# Tuning a nanobody against a Nitrospina methyltransferase

The starting design is a nanobody that sits across a loop and nearby helices of methylated-DNA--protein-cysteine methyltransferase from Nitrospina. All structures and binding outcomes here are predicted, not measured.

Target: MASVGYLVRKGHSTMQPIRKHQRIETDSLFYASMDSPIGILGIASTHKGVCNIRTAQKSERQFVGYLEDVYIARPVADSRRLKPVLDQLEGYFKGEVTEFDCDLDISCGTPFQRKVWRQLMTIPFGETRSYGWLAEKLDNPNASRAVGNANGKNPVPVIIPCHRVIHADGGMGGYTGGLHIKEFLLDLETHTHAAV

Starting nanobody: QVQLVETGGGLVQPGGSLRLSCTASGFTFSNDFMTWYRQAPGKQRELVAVINSSGNRKNYTDSVRGRFTISRDNTKNMVYLQMNSLKPEDTAVYYCNVWPSKSWGQGTQVTVSS

Structure prediction before any mutation:
């Protein structure tokens, strides 16, 4: 279970455990947002590549506030720099883009987390895999819980397809931003795939 | 050019219902995501609901989930928003659109007050 600040999330308590860990250090942070069928997406990158996506944002301002809480570098609006990835995201929701061609900066992750996230990227568009499968691919078949935790901490959802991992019995598991988003993404990918 | 005409707004008491309609033309209606957005005074326009081209997949913002239903009739180029259990917080101008267009119509005013 409990940190502090006026941006206190625990909206229901005076004890404010907002940041229990150091903020992520990067040389730079650029951002943009876009409308999408799943709400406003916030997208951020460093010079090395896309480092963060947030789904279901109420506004660009909300996304910027999140970035300021998580990263030391000041976020700078730069939709031109991000245009190539924004275009691919638009194409993805149209069913036209099934693989993303962009650099990622996942240096924020632990070595284990990065292994999980890289393995997620091998799951093809329109397919799903179990948490057990993912644990086995990482040579740790008894680590399904740890794999699930790493999957849920994916900093770049949609592009890194954490939504494609479900329970072996077909149950959805969790999804940051809400299960309705995971269901939407899986349905989008299934309908596009099945039309062939 | 895309033309979007929203109708069906009005004044309603809390707990009441309204059905908004949107007539769309100037594009291939059946191949696009259709959306409803709303904008309250002094606030940013926000997504309310979305429906895919076939009508079998829908998404809603959290504050309206379970109360609003989006639907479409591709033969008539119509999109609808059934709004039930209306709250004062739903007061806004409502706009339909085709994603990802940023060209907005006049919208239709919904006012929920006792």
């Amino acid at each position: 279970m409990a940190s502090v600040g006026y941006l206190v999330r625990k909206g229901h308590s005076t004890m404010q455990p907002i940041r229990k860990h150091q903020r992520i250090e990067t040389d730079s942070l650029f951002y943009a947002s876009m409308d999408s069928p799943i709400g406003i997406l916030g997208i951020a990158s460093t010079h090395k590549g896309v480092c963060n996506i947030r789904t279901a944002q109420k506004s660009e301002r909300q996304f910027v506030g999140y970035l300021e809480d998580v990263y030391i570098a000041r976020p700078v609006a730069d939709s031109r720099r991000l245009k190539p990835v924004l275009d691919q995201l638009e194409g993805y929701f149209k069913g036209e883009v099934t693989e993303f061609d962009c650099d990622l900066d996942i240096s924020c992750g632990t070595p284990f987390q990065r292994k999980v996230w890289r393995q997620l990227m091998t799951i093809p568009f329109g397919e799903t895999r179990s948490y057990g499968w993912l644990a086995e691919k990482l040579d740790n078949p008894n680590a399904s819980r740890a794999v699930g935790n790493a999957n849920g901490k994916n900093p770049v959802p949609v592009i890194i397809p954490c939504h494609r991992v479900i329970h072996a019995d077909g149950g959805m598991g969790g999804y940051t931003g809400g299960l309705h988003i995971k269901e939407f993404l899986l349905d989008l990918e299934t309908h596009t795939h099945a039309a062939v | 050019q895309v033309q979007l005409v929203e109708t069906g707004g009005g004044l309603v008491q809390p707990g009441g219902s309204l059905r908004l309609s949107c007539t769309a033309s100037g594009f291939t209606f059946s191949n696009d995501f259709m959306t409803w957005y709303r904008q309250a005074p002094g606030k940013q326009r926000e997504l309310v609901a979305v429906i895919n081209s076939s009508g079998n997949r829908k998404n809603y913002t959290d504050s309206v989930r379970g109360r609003f239903t989006i639907s479409r009739d591709n033969t008539k180029n119509m999109v609808y928003l059934q709004m039930n259990s209306l709250k004062p917080e739903d007061t806004a101008v409502y706009y339909c659109n085709v994603w990802p267009s940023k060209s907005w119509g006049q919208g239709t005013q919904v006012t929920v007050s006792s």

Numbering runs sequentially along each chain, without an antibody scheme. In the binder's CDR3, Trp99 lies between target loop residues Asp35 to Pro37 and helix residues Glu90, Phe93 and Lys94, with binder Pro100 alongside. Phe33 in CDR1 bridges target Pro37 and Phe184.

From CDR2, Val50 and Asn59 meet target Pro37, Arg57 pairs with target Asp187, and Asn56 hydrogen-bonds to target His191. Framework Arg65 hydrogen-bonds to target His180.

## 1. Pro100Gln

With Pro100Gln in CDR3, computed binding goes down. Proline rests against target Glu90 and Lys94, while the glutamine candidate cannot be placed reliably. Proline restricts the backbone, so it may help position its neighbour Trp99.

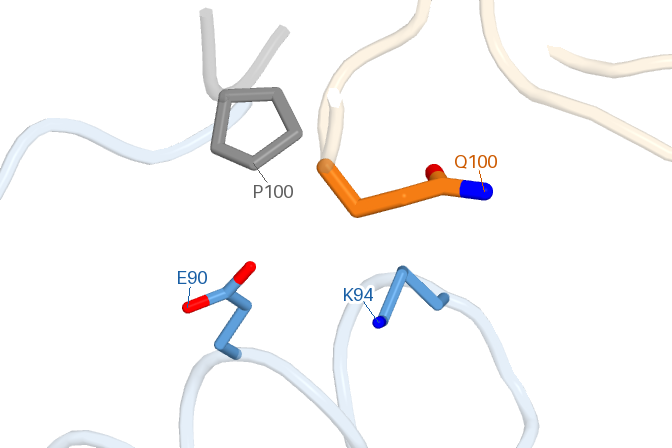
Pro100Gln near target Glu90 and Lys94, with the old side chain gray, the new one orange and target residues blue. Throughout, dashed lines are the polar contacts of just the one model drawn; the text counts only contacts that most of the models share.

## 2. Phe33Val

Phe33Val in CDR1 is predicted to bind worse. The phenyl ring touches target Pro37 and Phe184, and without it no dependable binding mode emerges. Valine is probably too short to span them.

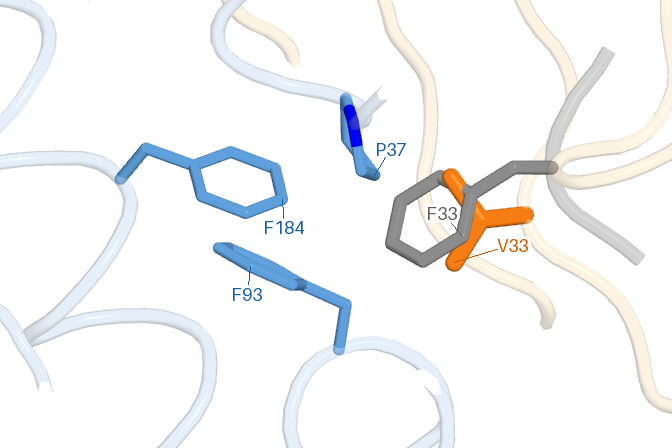
Phe33Val beside target Pro37, Phe93 and Phe184.

## 3. Trp99Met

The CDR3 swap Trp99Met comes out behind in the prediction. Tryptophan covers both loop and helix and hydrogen-bonds to the backbone of target Asp35. Methionine has neither the broad ring nor its NH donor, which may explain why this candidate's placement is uncertain.

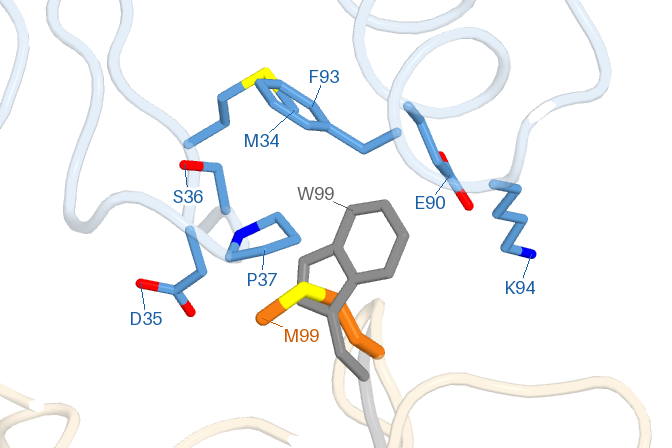
Trp99Met among target Asp35, Pro37, Glu90, Phe93 and Lys94.

## 4. Phe33Tyr

Phe33Tyr makes predicted binding much stronger and becomes the best design so far. The ring still meets target Pro37 and Phe184, and the added hydroxyl hydrogen-bonds to the backbone of target Phe93. That anchor probably drives the gain. Elsewhere, binder Arg57 picks up target Leu188, while binder Asn56 loses its hydrogen bond to target His191.

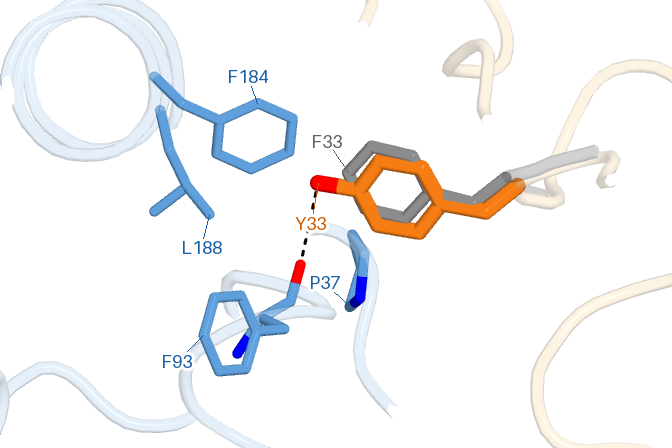
Phe33Tyr with target Pro37, Phe93, Phe184 and Leu188.

## 5. Val50Asp

Val50Asp in CDR2 is expected to hurt badly. Valine gives target Pro37 a nonpolar partner, and the aspartate candidate finds no convincing fit. Burying a carboxylate against proline would likely strip away its water without compensation.

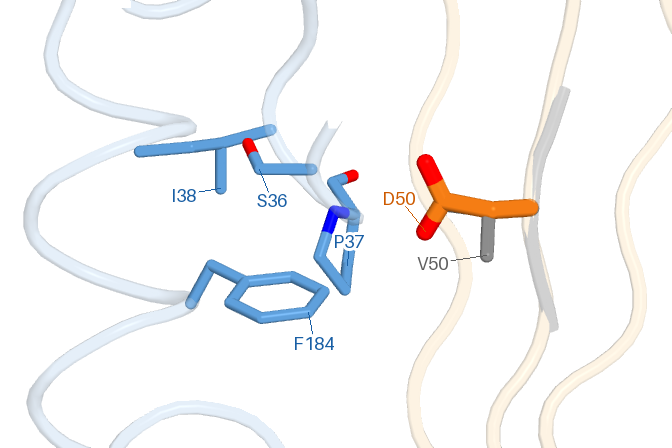
Val50Asp laid onto the earlier design's pose, near target Ser36, Pro37, Ile38 and Phe184.

## 6. Arg57Leu

Computed binding goes up with Arg57Leu in CDR2, which is carried forward with Tyr33. Leucine keeps arginine's contacts with target Phe184, Asp187 and Leu188, but gives up the salt bridge and backbone hydrogen bond to Asp187. This largely hydrophobic patch of helix seems to suit a compact nonpolar side chain better than a flexible, charged one.

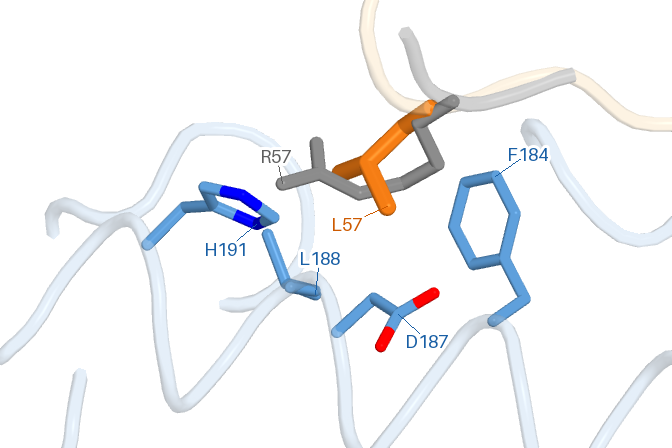
Arg57Leu against target Phe184, Asp187, Leu188 and His191.

## 7. Tyr33Val

Tyr33Val falls far behind the best design so far in the prediction. Tyrosine touches target Pro37, Phe93 and Phe184, whereas valine makes no lasting contact. Binder Trp99 also stops packing against target Asp35, suggesting that the gap disturbs nearby interactions.

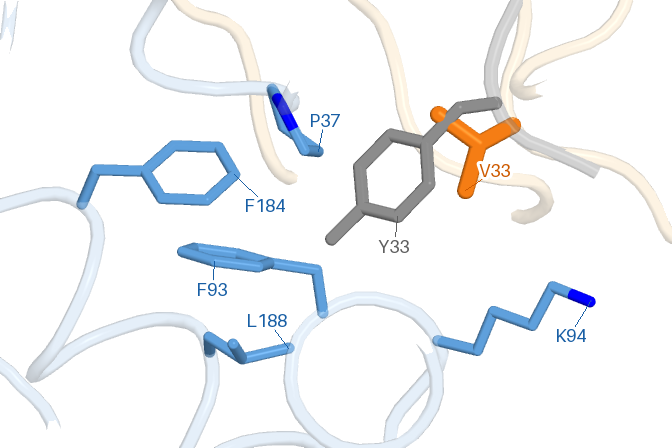
Tyr33Val with target Pro37, Phe93 and Phe184.

## 8. Asn59Arg

Predicted binding is much weaker with Asn59Arg in CDR2. Arginine stays against target Phe184, reaches Ile38 and hydrogen-bonds to His180, but asparagine's bond to the target Pro37 backbone disappears. So does a salt bridge between binder Lys102 and target Asp35. That loss, or the cost of putting a charge beside hydrophobic residues, may outweigh the new contacts.

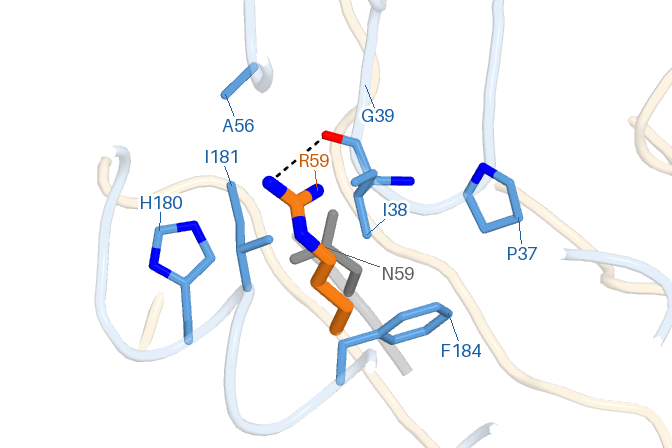
Asn59Arg near target Pro37, Ile38, His180 and Phe184.

## 9. Pro100Ala

Pro100Ala sends computed binding sharply down. Proline now only grazes target Glu90 and Lys94, yet alanine leaves the complex without a trustworthy arrangement. Such light contacts do not explain the drop, which points to a role in shaping CDR3.

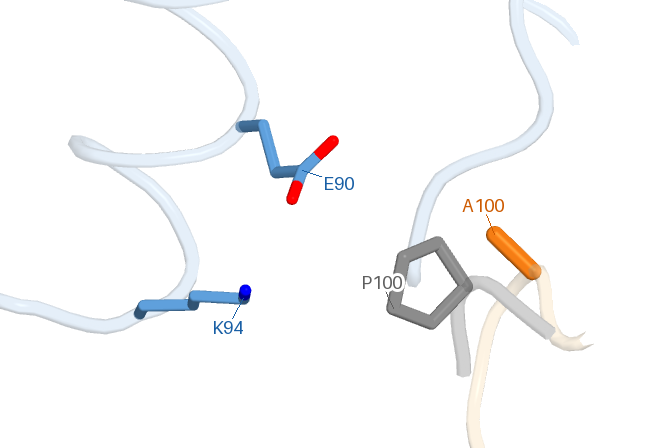
Pro100Ala laid onto the earlier design's pose, beside target Glu90 and Lys94.

## 10. Pro100Lys

The Pro100Lys candidate is predicted to bind far worse. Lysine forms a salt bridge with target Glu90, but target Asp35 loses both its backbone hydrogen bond from binder Trp99 and its salt bridge with binder Lys102. The new charge pair apparently comes at the expense of loop geometry.

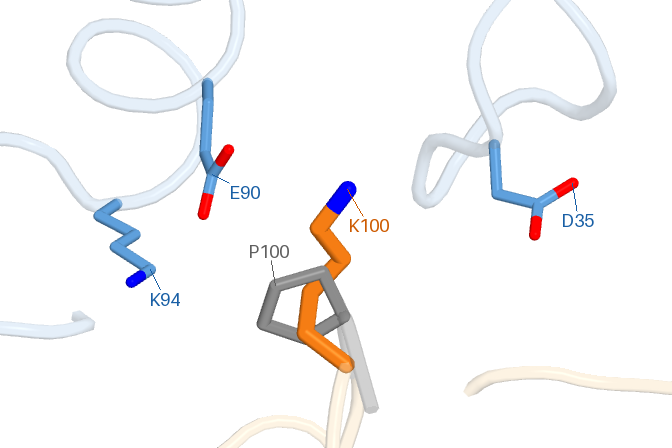
Pro100Lys with target Asp35, Glu90 and Lys94.

## 11. Ser54Asp

Ser54Asp in CDR2 comes out ahead in the prediction and joins Tyr33 and Leu57 in the best design so far. Serine has no consistent partner, and aspartate just brushes target His191. A carboxylate could interact favorably with histidine, but the contact is too faint to settle the cause.

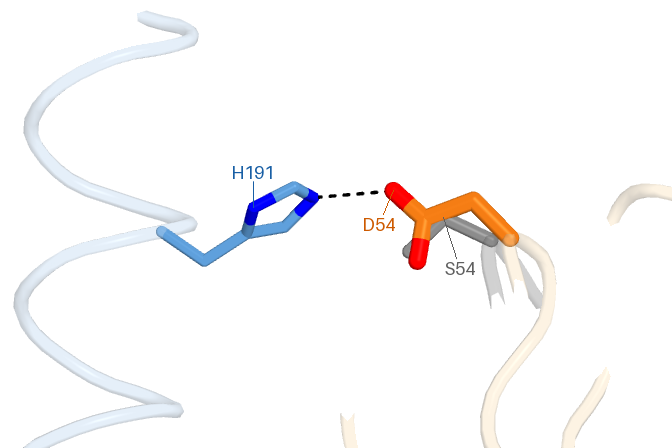
Ser54Asp near target His191.

## 12. Trp99Thr

With Trp99Thr, predicted binding is far weaker. Threonine retains target Asp35 and Ser36 but loses Pro37, the helix contacts and tryptophan's hydrogen bond. Binder Ser101 gains hydrogen bonds to target Asp35, which seemingly cannot replace the large ring's coverage.

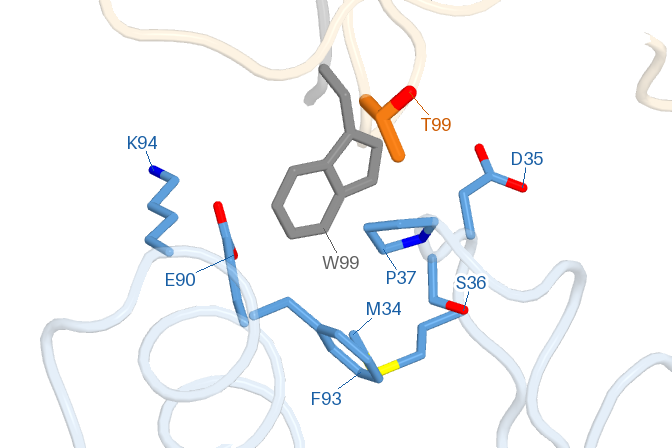
Trp99Thr among target Asp35, Ser36, Pro37, Glu90, Phe93 and Lys94.

## 13. Phe29Val

Phe29Val in CDR1 leaves computed binding about the same and is not kept. Neither side chain engages the target persistently, which probably explains the indifference.

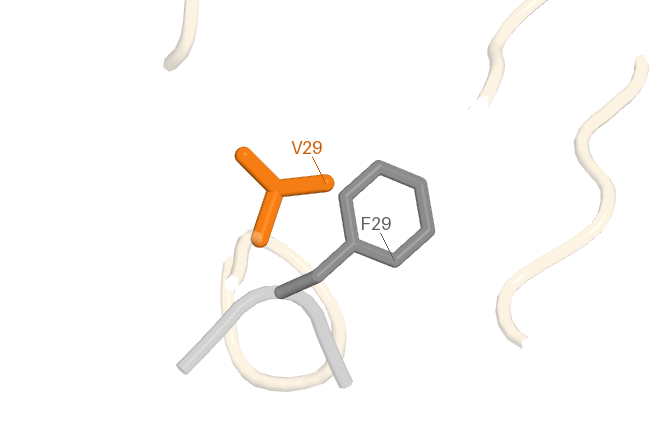
Phe29Val, with no target residue close enough to draw.

## 14. Tyr33Trp

The swap Tyr33Trp is expected to hurt. Tryptophan still touches target Pro37 and Phe184, but both the packing and the backbone hydrogen bond with target Phe93 are gone. A larger ring appears to be no substitute for a well-placed hydroxyl.

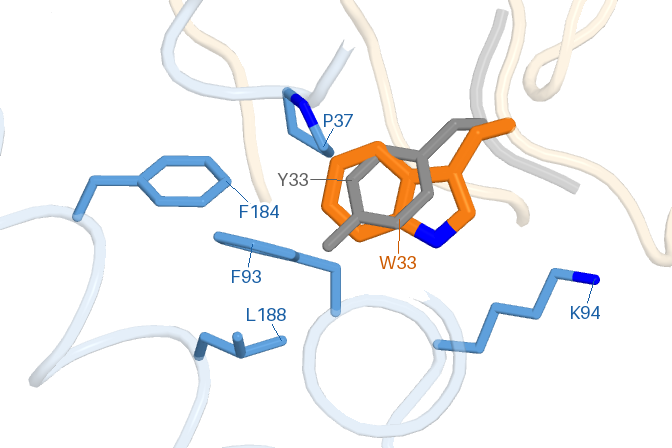
Tyr33Trp beside target Pro37, Phe93 and Phe184.

## 15. Trp99Arg

Computed binding drops steeply with Trp99Arg, and no reliable complex results. Arginine can donate hydrogen bonds, and target Asp35 and Glu90 are close by. Even so, it probably cannot reproduce tryptophan's broad contact with target Pro37 and Phe93.

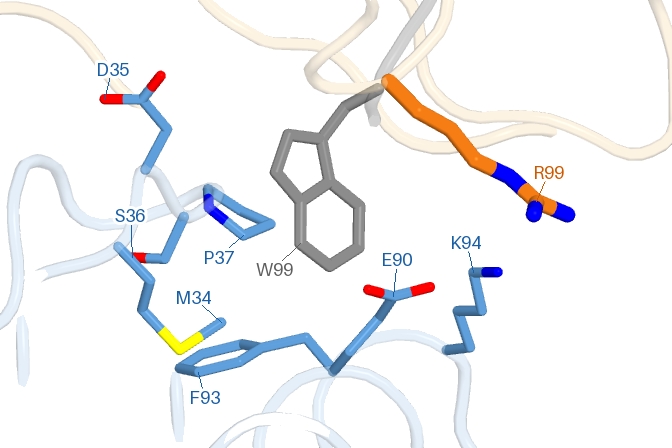
Trp99Arg laid onto the earlier design's pose, among target Asp35, Pro37, Glu90 and Phe93.

## 16. Tyr33Lys

Tyr33Lys is predicted to bind much worse, and its position on the target is unresolved. The swap removes the ring and its hydroxyl anchor, and would likely put a charge among nonpolar target residues Pro37, Phe93 and Phe184.

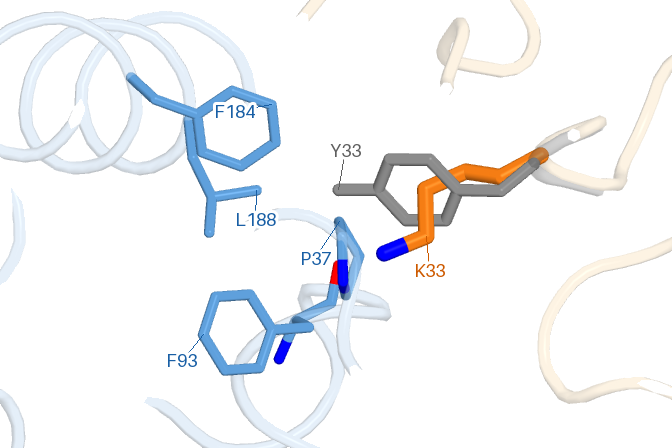
Tyr33Lys laid onto the earlier design's pose, near target Pro37, Phe93, Phe184 and Leu188.

## 17. Asn59Phe

Asn59Phe comes out roughly level in the prediction and is not carried forward. Phenylalanine gives up the hydrogen bond to target Pro37 but lies against target Ile38, His180, Ile181 and Phe184. Binder Asp62 also gains a hydrogen bond to target His180. The gains and the loss plausibly cancel.

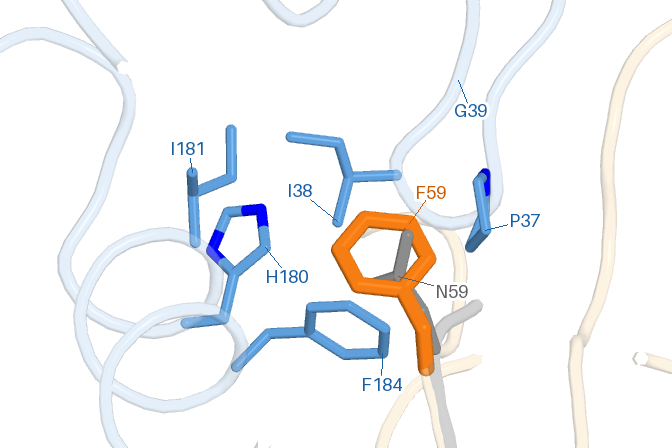
Asn59Phe with target Pro37, Ile38, His180, Ile181 and Phe184.

## The final design and what this target wants

The best design overall carries Phe33Tyr, Ser54Asp and Arg57Leu. It is predicted to bind far better than the start, with a confidently modelled interface.

Final nanobody: QVQLVETGGGLVQPGGSLRLSCTASGFTFSNDYMTWYRQAPGKQRELVAVINSDGNLKNYTDSVRGRFTISRDNTKNMVYLQMNSLKPEDTAVYYCNVWPSKSWGQGTQVTVSS

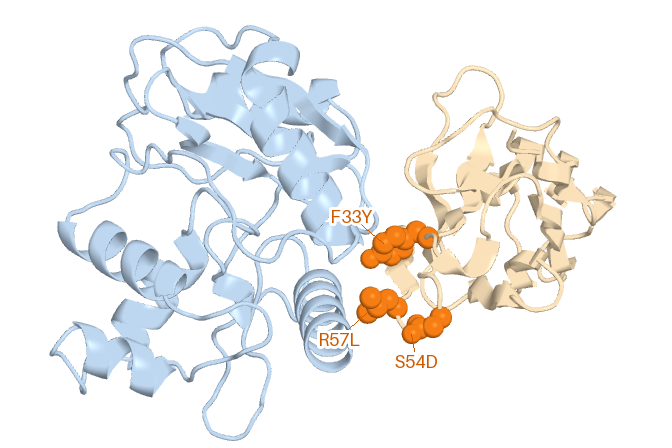
The final complex, with the target pale blue, the binder pale orange and side chains that differ from the start as orange spheres.

The predictions favor aromatic side chains that surround target Pro37 while hydrogen-bonding to the target backbone: binder Tyr33 to Phe93, and binder Trp99 to Asp35. They also favor proline at binder position 100, probably for loop shape, and nonpolar side chains at 50 and 57, facing target Pro37 and the Phe184/Leu188 patch respectively.

At the binder's edge, aspartate at 54 is expected to help, while position 59 accepts asparagine or phenylalanine about equally. The predictions argue against shrinking the rings at 33 and 99, replacing Pro100, or introducing the charges tried at 33, 50, 59 and 99. A salt bridge alone is a poor guide here, since computed binding rises when one is lost at 57 and falls when one is gained at 100.